How do you grip a surface where acidic and basic side chains sit right beside an exposed phenylalanine and a proline-containing loop? Covering the greasy parts releases water, but burying a charge without a partner costs energy. That was the problem posed by our target, a bacterial ABM domain-containing protein.

Here is the target sequence: MVIEIATIYVKEEAEVEFVTDFAKGLEVLNRQPGCQGLRWGKRVEPELAYVLEVEWTNIEDHFNFRGTEDYVTFGGFFRQYLSQPPEVVHFEPDN

We began with this antibody Fv: VH: EVQLVESGGGLVQPGGSLRLSCAASGLTFDSGPMRWVRQAPGKGLEWVSLILYNGTSHYADSVKGRFIISRHNSKNILYLQMNSLRAEDTAVYFCARDDIHDNMDVWGQGTAVTVSA VL: DIQLTQSPSFLSASVGDRVTITCRASQGIDFDLAWYQQKPGRAPKLLIYAANRLQSGVPSRFSGSGSGTVFTLTISSLQPEDFATYYCQQNLGLHLTFGQGTKLEIK

Modelled complex:
């Protein structure tokens, strides 16, 4: 099991549109093979950002998703609202 | 650390076939997507094909229907079967691995393919 | 297909110069652009990903900027080892495309 943490930087003027459209995009992500669950929310610390947490069965499932038409569709919901590229890390939980 | 070594290039006549191999060497081999990229003499880079860990494949229009990408995950080998070769397929062929950011961070040194009579 | 056009196609500069190479996309590609360096007879090397993120192990004199349709690669103080051809590449969709390349010659 692998946890993906994505930090998503949003243009201040586009936050409302981002929240609406990103939620729609997450429906695509939520049905992907190996996606065991996700949650997301606004980062508490300064600079407008949202954090997406995804539980993947294996890191291969995330890599396989990134090479699909669904991944292109997913990104198309929200990438126009970004102020900078997302940051993504993965970790294996110890608990 | 992953290193990629291509092999199988050579001289072939138009209409012929050739199979390229790309072997990963090192202590670890990740499960990321793999690609073929080619470069004709004196020309720029051209993407050829992509294969995912699960075998799903995509092709540039210029090779679709003639080339077949495949991978053997347990052996860490990537293949490119090239059929119905044409003079314009003459190039150095590189294999490459995608990183988590969808960029080719590891490349082989290339294998040369020449298609001529 | 998304076309990438680099300018200039050829560039000659002296050691220590600041060099800028531009890549223009035929449609918006957000931040989905990478820059590669290729020396004669060698494989390309990734320099910049996501338009402005420096790849690990790449000297800090290299930087990228831009979003949407116009992107730049900058070398802040040119070194002799920077003689190479530079390519931009988009990865918005499943079909990658490369710019035509910019050959940088150092005097």
């Amino acid at each position: 099991m692998v946890i993906e943490i994505a930090t998503i930087y949003v243009k201040e003027e586009a936050e409302v549109e981002f929240v609406t459209d990103f939620a729609k995009g997450l429906e695509v992500l939520n049905r992907q093979p190996g996606c065991q669950g996700l949650r997301w929310g606004k980062r508490v610390e300064p600079e407008l950002a949202y954090v997406l947490e995804v539980e993947w069965t294996n890191i291969e499932d995330h890599f396989n998703f990134r090479g699909t038409e669904d991944y292109v569709t997913f990104g198309g919901f929200f990438r126009q609202y970004l102020s900078q590229p997302p940051e993504v890390v993965h970790f294996e939980p110890d608990n | 650390e992953v290193q990629l070594v291509e092999s199988g290039g050579g001289l072939v006549q138009p209409g012929g076939s050739l199979r390229l191999s790309c072997a990963a060497s090192g202590l670890t081999f990740d499960s990321g997507p793999m690609r073929w990229v080619r470069q004709a003499p004196g020309k720029g880079l051209e993407w050829v094909s992509l294969i995912l860990y699960n075998g799903t494949s995509h092709y540039a229009d210029s090779v679709k229907g003639r080339f077949i990408i495949s991978r053997h995950n347990s052996k860490n080998i990537l293949y490119l079967q090239m059929n119905s070769l044409r003079a314009e397929d003459t190039a150095v062929y590189f294999c490459a691995r995608d990183d988590i950011h969808d960029n080719m961070d590891v490349w082989g040194q290339g294998t040369a393919v020449t298609v001529s009579a | 297909d998304i076309q990438l056009t680099q300018s200039p196609s050829f560039l000659s500069a002296s050691v220590g110069d600041r060099v800028t190479i531009t890549c223009r996309a035929s449609q918006g590609i957000d931040f989905d652009l990478a820059w590669y360096q290729q020396k004669p007879g060698r494989a390309p090397k990734l320099l910049i990903y996501a338009a402005n993120r420096l790849q690990s192990g790449v000297p800090s004199r290299f930087s990228g900027s831009g979003s949407g349709t116009v992107f730049t690669l900058t070398i802040s103080s040119l070194q002799p080892e920077d003689f190479a051809t530079y390519y931009c590449q988009q990865n918005l969709g499943l079909h990658l495309t490369f710019g035509q390349g910019t050959k940088l010659e150092i005097k």

All structures and binding outcomes here were computed, not measured. I number each chain sequentially, without an antibody numbering scheme.

In the starting model, the heavy chain lay along the target helix bearing E60, F63 and R66, while the light chain reached target R79 and the loop from L82 to P85. This design was our first running best.

Round one combined heavy-chain P33I/H58F with light-chain L92Q. The proline had rested on target F63, the histidine had hydrogen-bonded to the backbone of target G67, and the leucine had leaned on target R79. So, this variant versus the running best: far weaker predicted binding. It could not be placed reliably on the target, leaving no contacts to read. Phenylalanine cannot make histidine's hydrogen bond, which may have contributed.

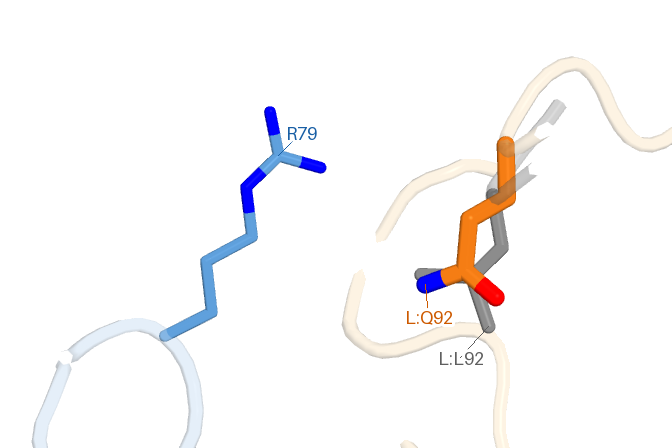
Light-chain L92Q beside target R79, with the old side chain gray, the new one orange and the target blue. Throughout, dashed lines are the polar contacts of just the one model drawn; the text follows the consensus of the predictions, so the two can differ.

Round two tried heavy-chain D99E/D102V and light-chain F31L. Heavy-chain D99 had grazed target F63 and D102 had formed a salt bridge with target R66, while the phenylalanine had covered target L82 through P85. Predicted binding after these mutations was much weaker. The pose was uncertain, so I can only suggest that leucine covered the loop less well than a flat ring.

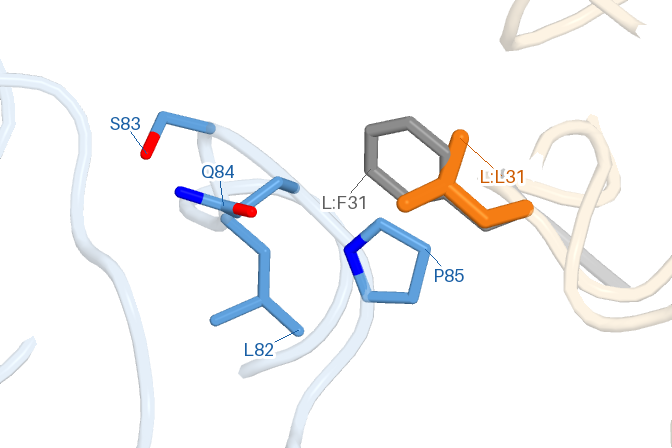
Light-chain F31L, laid onto the earlier pose, with target L82 through P85.

Round three was heavy-chain S31G/H101D/D102G. The serine had hydrogen-bonded to target E60, the histidine had brushed target R66 and V88, and the aspartate had paired with R66. In summary, the prediction was a neutral change, and the starting design stayed. The glycines hardly reached the target, but the new D101 bonded to R66 through its backbone. Either the lost interactions were dispensable, or the relocated acid compensated.

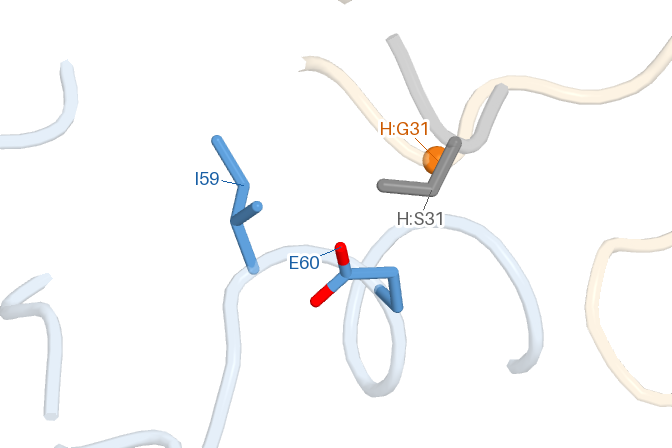
Heavy-chain S31G with target I59 and E60.

Round four brought heavy-chain S31Y/Y53R/N54H. The serine and tyrosine had touched target E60, and the tyrosine and asparagine had made backbone hydrogen bonds to target N64. Computed for this trio: far weaker binding to the target. No dependable pose emerged. Larger side chains at 31 and 54 might have crowded the helix.

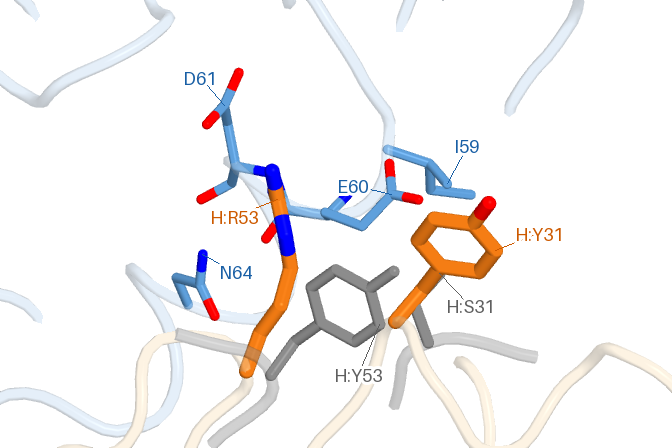
Heavy-chain S31Y/Y53R, laid onto the earlier pose, with target I59, E60, D61 and N64.

Round five joined heavy-chain D99E to light-chain R53F/L94I. The aspartate had skimmed target F63, the arginine had hydrogen-bonded to target Q84 and the P85 backbone, and the leucine had lain across target G67 to E69. As long as these were included, the binder was expected to badly underperform the running best. Glutamate and isoleucine kept their predecessors' contacts, but phenylalanine merely rested on P85. Losing the arginine's hydrogen bonds probably hurt, although heavy-chain contacts with target E60, N64 and H90 also slipped.

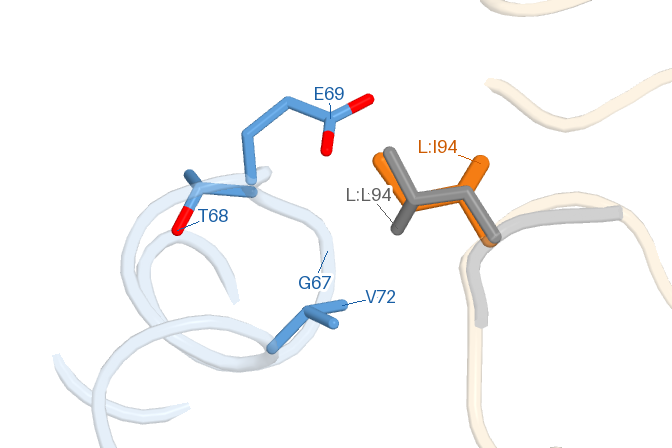
Light-chain L94I with target G67, T68, E69 and V72.

In round six came heavy-chain N54L/H58L and light-chain L92E, replacing residues that had met target N64, G67 and R79, respectively. So, against the running best, the variant was predicted to bind far more weakly. An acid near R79 sounds attractive, but there was no trustworthy pose to show a salt bridge. Trading polar heavy-chain residues for leucines may have outweighed any gain.

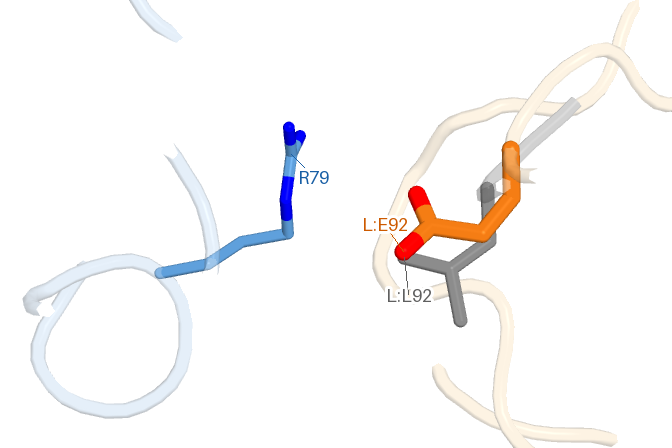
Light-chain L92E with target R79.

Round seven tested heavy-chain Y53H with light-chain D32Y/R53V. The tyrosine had contacted target E60 and N64, the aspartate had paired with target R79, and the arginine had held target Q84 and P85. Modelled binding afterwards was much weaker. Histidine preserved the heavy-chain contacts, but the new tyrosine met R79 without a salt bridge, and valine made no lasting contact. Light-chain F31 and N52 also lost some hold on the loop, suggesting that this side had loosened.

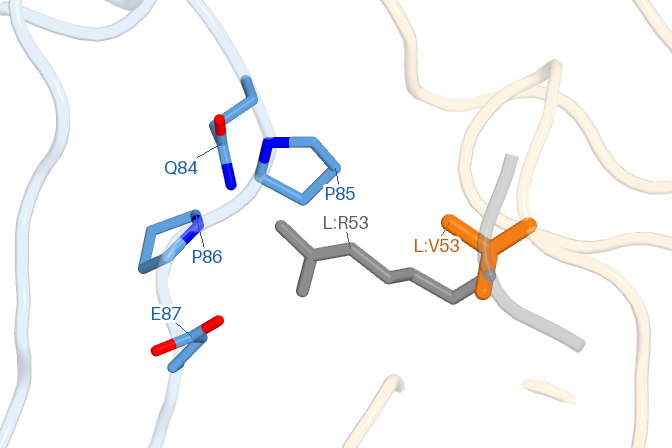
Light-chain R53V with target Q84 through E87.

Round eight took heavy-chain L52W with light-chain D30R/L94R. The heavy-chain leucine had sat against target N64 and G67, the aspartate had paired with target R79, and the light-chain leucine had spanned target G67 to E69. The summary: a large predicted setback. Without a reliable pose, my suspects were tryptophan's bulk against the helix and a positive charge facing R79.

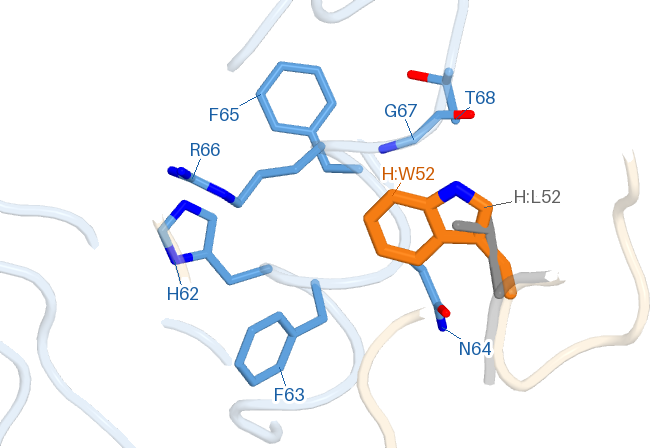
Heavy-chain L52W, laid onto the earlier pose, with target H62 through T68.

Round nine made heavy-chain D102E and light-chain F31W/G93N. The aspartate had bridged to target R66, the phenylalanine had covered target L82 through P85, and the glycine had grazed target V72. Computed for this set: much weaker binding. Glutamate touched R66 without the salt bridge, and asparagine found no steady partner. Tryptophan gained target R79 and P86 but left S83, while other light-chain contacts fell away. Perhaps the larger ring displaced its neighbours.

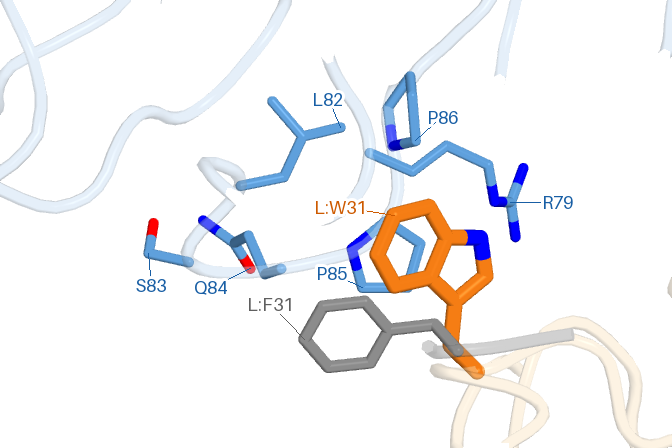
Light-chain F31W with target R79 and L82 through P86.

Round ten paired heavy-chain H58Y with light-chain D30E/F31V. The original residues had engaged the target's G67 backbone, R79 and the L82 to P85 loop, respectively. With these included, the binder was expected to fall far short of the running best. Its placement was unresolved. Valine was plausibly too small for the loop, though either other mutation could have mattered.

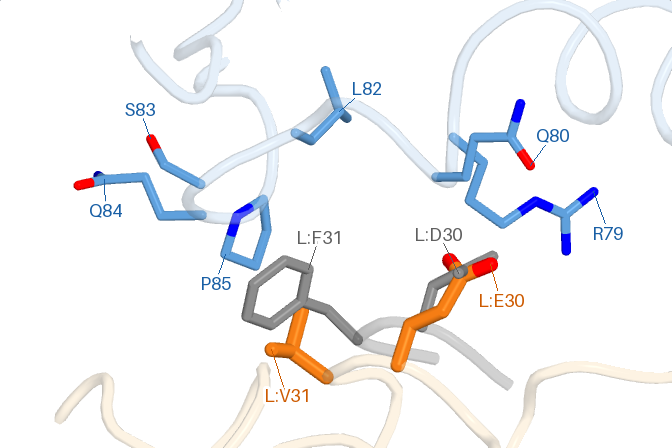
Light-chain D30E/F31V with target R79, Q80 and L82 through P85.

Round eleven used heavy-chain I100Y/D102Y with light-chain F31V. The isoleucine had nestled against target F63 and H90, its backbone bonding to R66; the aspartate had paired with that same arginine, and the phenylalanine had covered the target loop. So, variant versus running best: far weaker binding, by prediction. No convincing pose was found. Added rings may have overfilled the space around R66 while valine left the loop exposed.

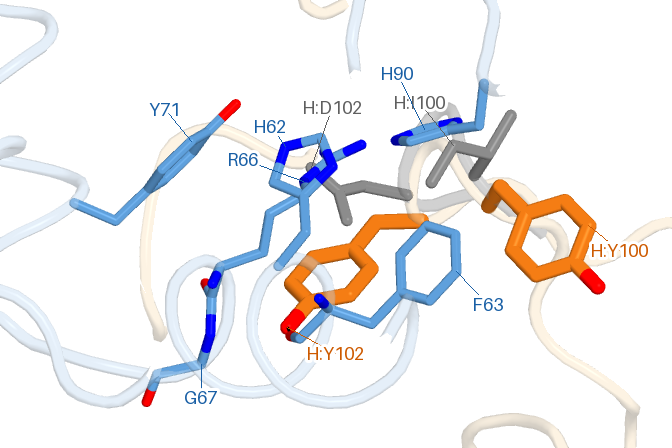
Heavy-chain I100Y/D102Y with target F63, R66, Y71 and H90.

Round twelve changed consecutive residues, heavy-chain D30S/S31G/G32P. The aspartate had lacked a steady contact, the serine had bonded to target E60, and the glycine had just reached target F63. Predicted binding after these mutations was stronger, and this became the running best. Proline now pressed against F63, glycine only brushed E60 and F63, and serine 30 stayed clear. The light-chain D32 salt bridge to target R79 disappeared. Proline may have added nonpolar contact and stiffened the binder's loop, but it was never tested alone.

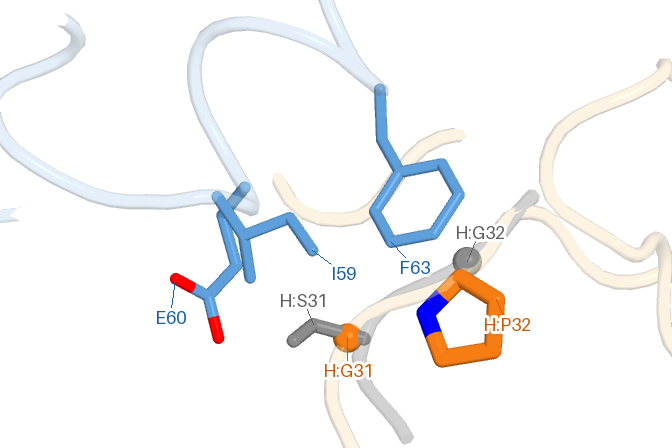
Heavy-chain S31G/G32P with target I59, E60 and F63.

On that background, round thirteen added heavy-chain D102S and light-chain F31Y/L94T. The old residues had met target R66, L82 through P85, and G67 through E69, respectively. The summary here: a predicted setback. Tyrosine kept the loop contacts and added hydrogen bonds to the target's S83 and Q84 backbone, but serine lost the salt bridge and threonine touched only T68. Those losses may have outweighed the new bonds, or burying the hydroxyl may have carried its own cost.

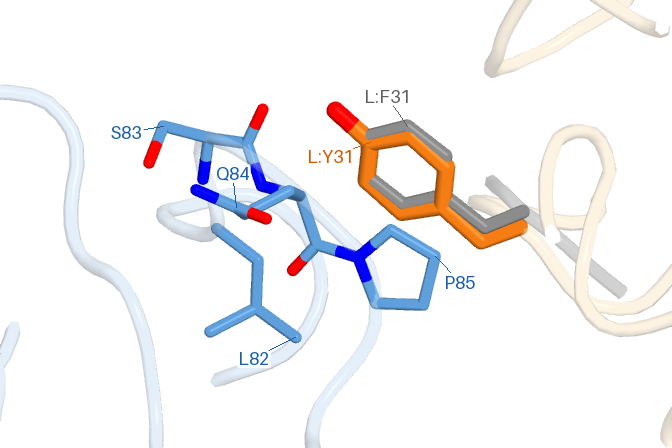
Light-chain F31Y with target L82 through P85.

Round fourteen introduced heavy-chain Y53L and light-chain D30N/R53I. The tyrosine had contacted target E60 and N64, the aspartate had paired with target R79, and the arginine had bonded to target Q84 and the P85 and P86 backbone. Computed for the combination: far weaker binding. Leucine lost the N64 bond, asparagine touched R79 without a charge, and isoleucine scarcely reached P85. The missing arginine again seemed a likely cause.

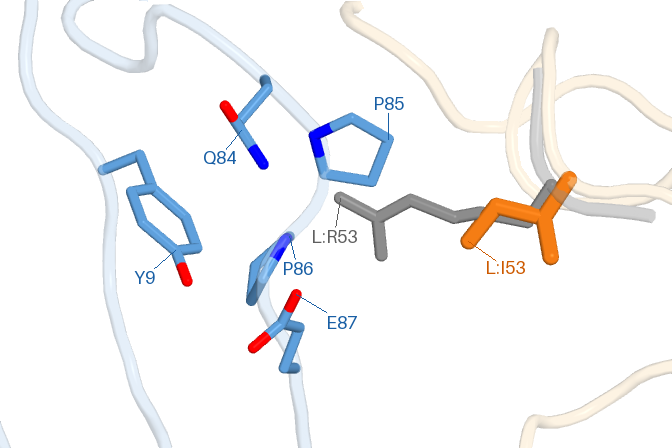
Light-chain R53I with target Y9 and Q84 through E87.

Round fifteen tried heavy-chain L52I/N54E with light-chain A50V. The leucine had touched target N64 and G67, the asparagine N64, and the alanine target P85. As long as it carried these, the binder was predicted to trail the running best by a wide margin. Yet those contacts all persisted, and light-chain D32 regained its salt bridge to target R79. The contacts did not explain this result.

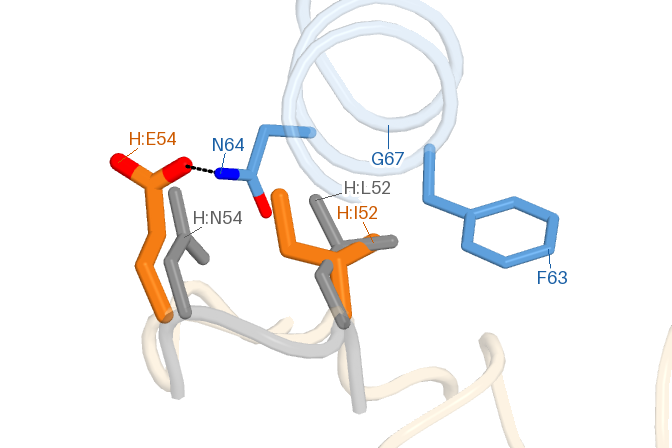
Heavy-chain L52I/N54E with target F63, N64 and G67.

Round sixteen combined heavy-chain I100P/H101S with light-chain R53S. The isoleucine had engaged target F63, H90 and R66, the histidine had brushed target R66 and V88, and the arginine had held target Q84 through P86. So, beside the running best, this variant had much weaker modelled binding. Proline kept F63 and R66 but lost H90, and heavy-chain S101 only grazed R66. Light-chain S53 had no steady contact, and neighbouring N52 let go of P85. Both chains plausibly shared the damage.

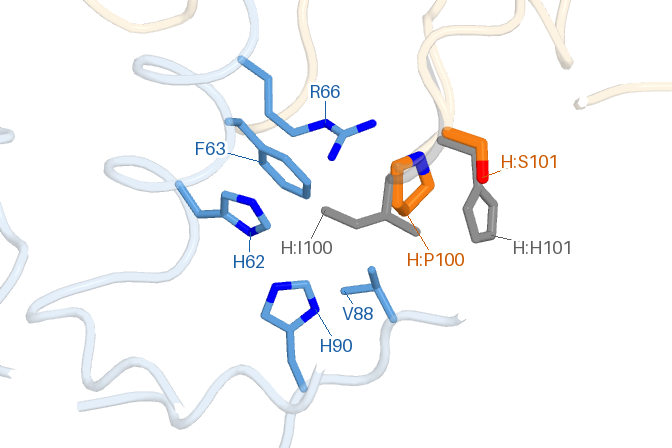
Heavy-chain I100P/H101S with target F63, R66, V88 and H90.

Round seventeen brought heavy-chain Y53F and light-chain D30A/L94R. The tyrosine had met target E60 and N64, the aspartate target R79, and the leucine target G67 through E69. Predicted binding afterwards was about the same, so the running best stood. Phenylalanine kept the tyrosine's contacts, alanine still touched R79, and arginine retained G67 and T68. Apparently that salt bridge to R79 was dispensable, which pointed to the other mutations in round fourteen.

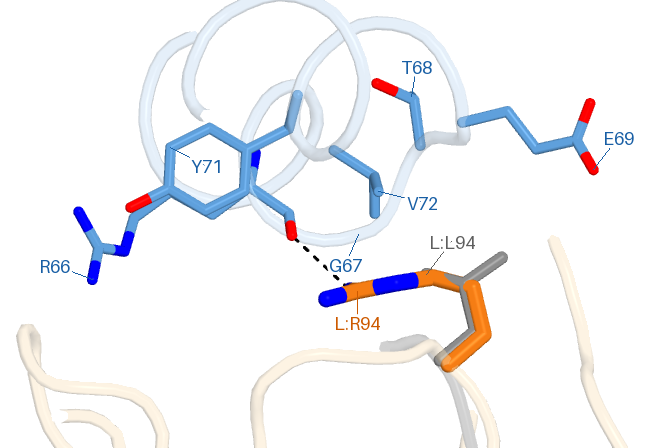
Light-chain L94R with target R66 through E69, Y71 and V72.

Round eighteen joined heavy-chain Y53F/D105A to light-chain N52I. The tyrosine had contacted target E60 and N64, the aspartate had no steady target partner, and the asparagine had rested on target P85. The summary for these: a predicted improvement, and a new running best. Phenylalanine and isoleucine preserved the contacts, alanine stayed off the target, and heavy-chain D102 added packing against target R66. Isoleucine may have better suited proline's nonpolar ring, though I could not separate that from the other changes.

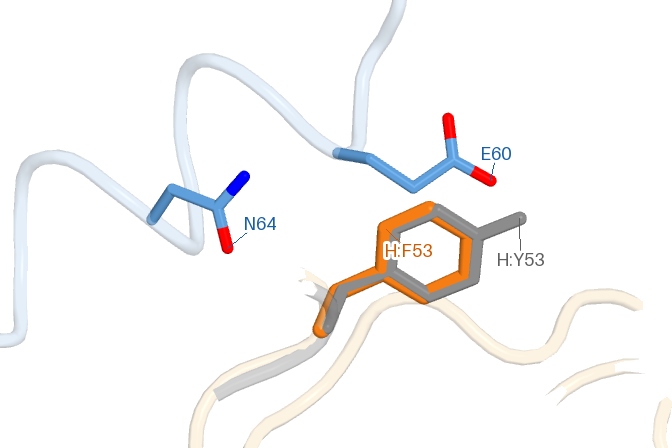
Heavy-chain Y53F with target E60 and N64.

That design was the best overall, carrying heavy-chain D30S/S31G/G32P/Y53F/D105A and light-chain N52I. It was predicted to bind more tightly than the start, with a confidently modelled interface.

Here is its sequence: VH: EVQLVESGGGLVQPGGSLRLSCAASGLTFSGPPMRWVRQAPGKGLEWVSLILFNGTSHYADSVKGRFIISRHNSKNILYLQMNSLRAEDTAVYFCARDDIHDNMAVWGQGTAVTVSA VL: DIQLTQSPSFLSASVGDRVTITCRASQGIDFDLAWYQQKPGRAPKLLIYAAIRLQSGVPSRFSGSGSGTVFTLTISSLQPEDFATYYCQQNLGLHLTFGQGTKLEIK

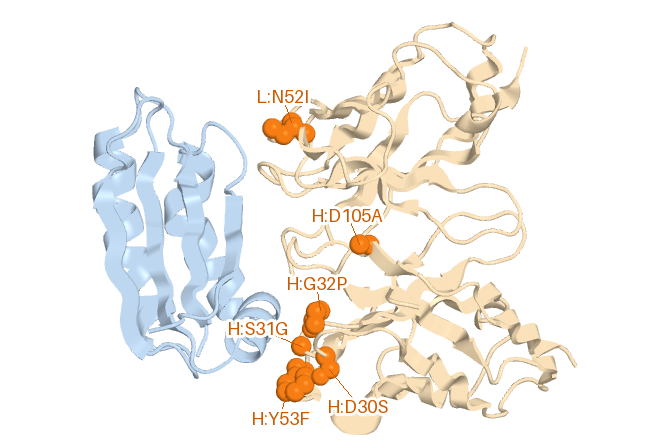
The whole final complex, with the target pale blue, the binder pale orange and side chains that differ from the start as orange spheres.

So what did this target want? Because mutations always came in groups, each lesson is an inference. The predictions favored nonpolar cover for target F63, supplied by heavy-chain F29, P32, P33 and I100. Along that helix, they favored phenylalanine or tyrosine at heavy-chain 53, with heavy-chain L52, N54 and H58 retained beside target N64 and G67. On the target loop, they favored phenylalanine at light-chain 31, alanine and isoleucine at 50 and 52, and a hydrogen-bonding arginine at 53.

Salt bridges appeared more negotiable. Heavy-chain D102 and light-chain D30 remained opposite target R66 and R79, yet each was absent from a variant with unchanged predicted binding. What the predictions advised against was extra bulk at heavy-chain 31, 52 or 100, and replacing light-chain F31 or R53: every variant that gave up that ring or that arginine was computed to bind more weakly.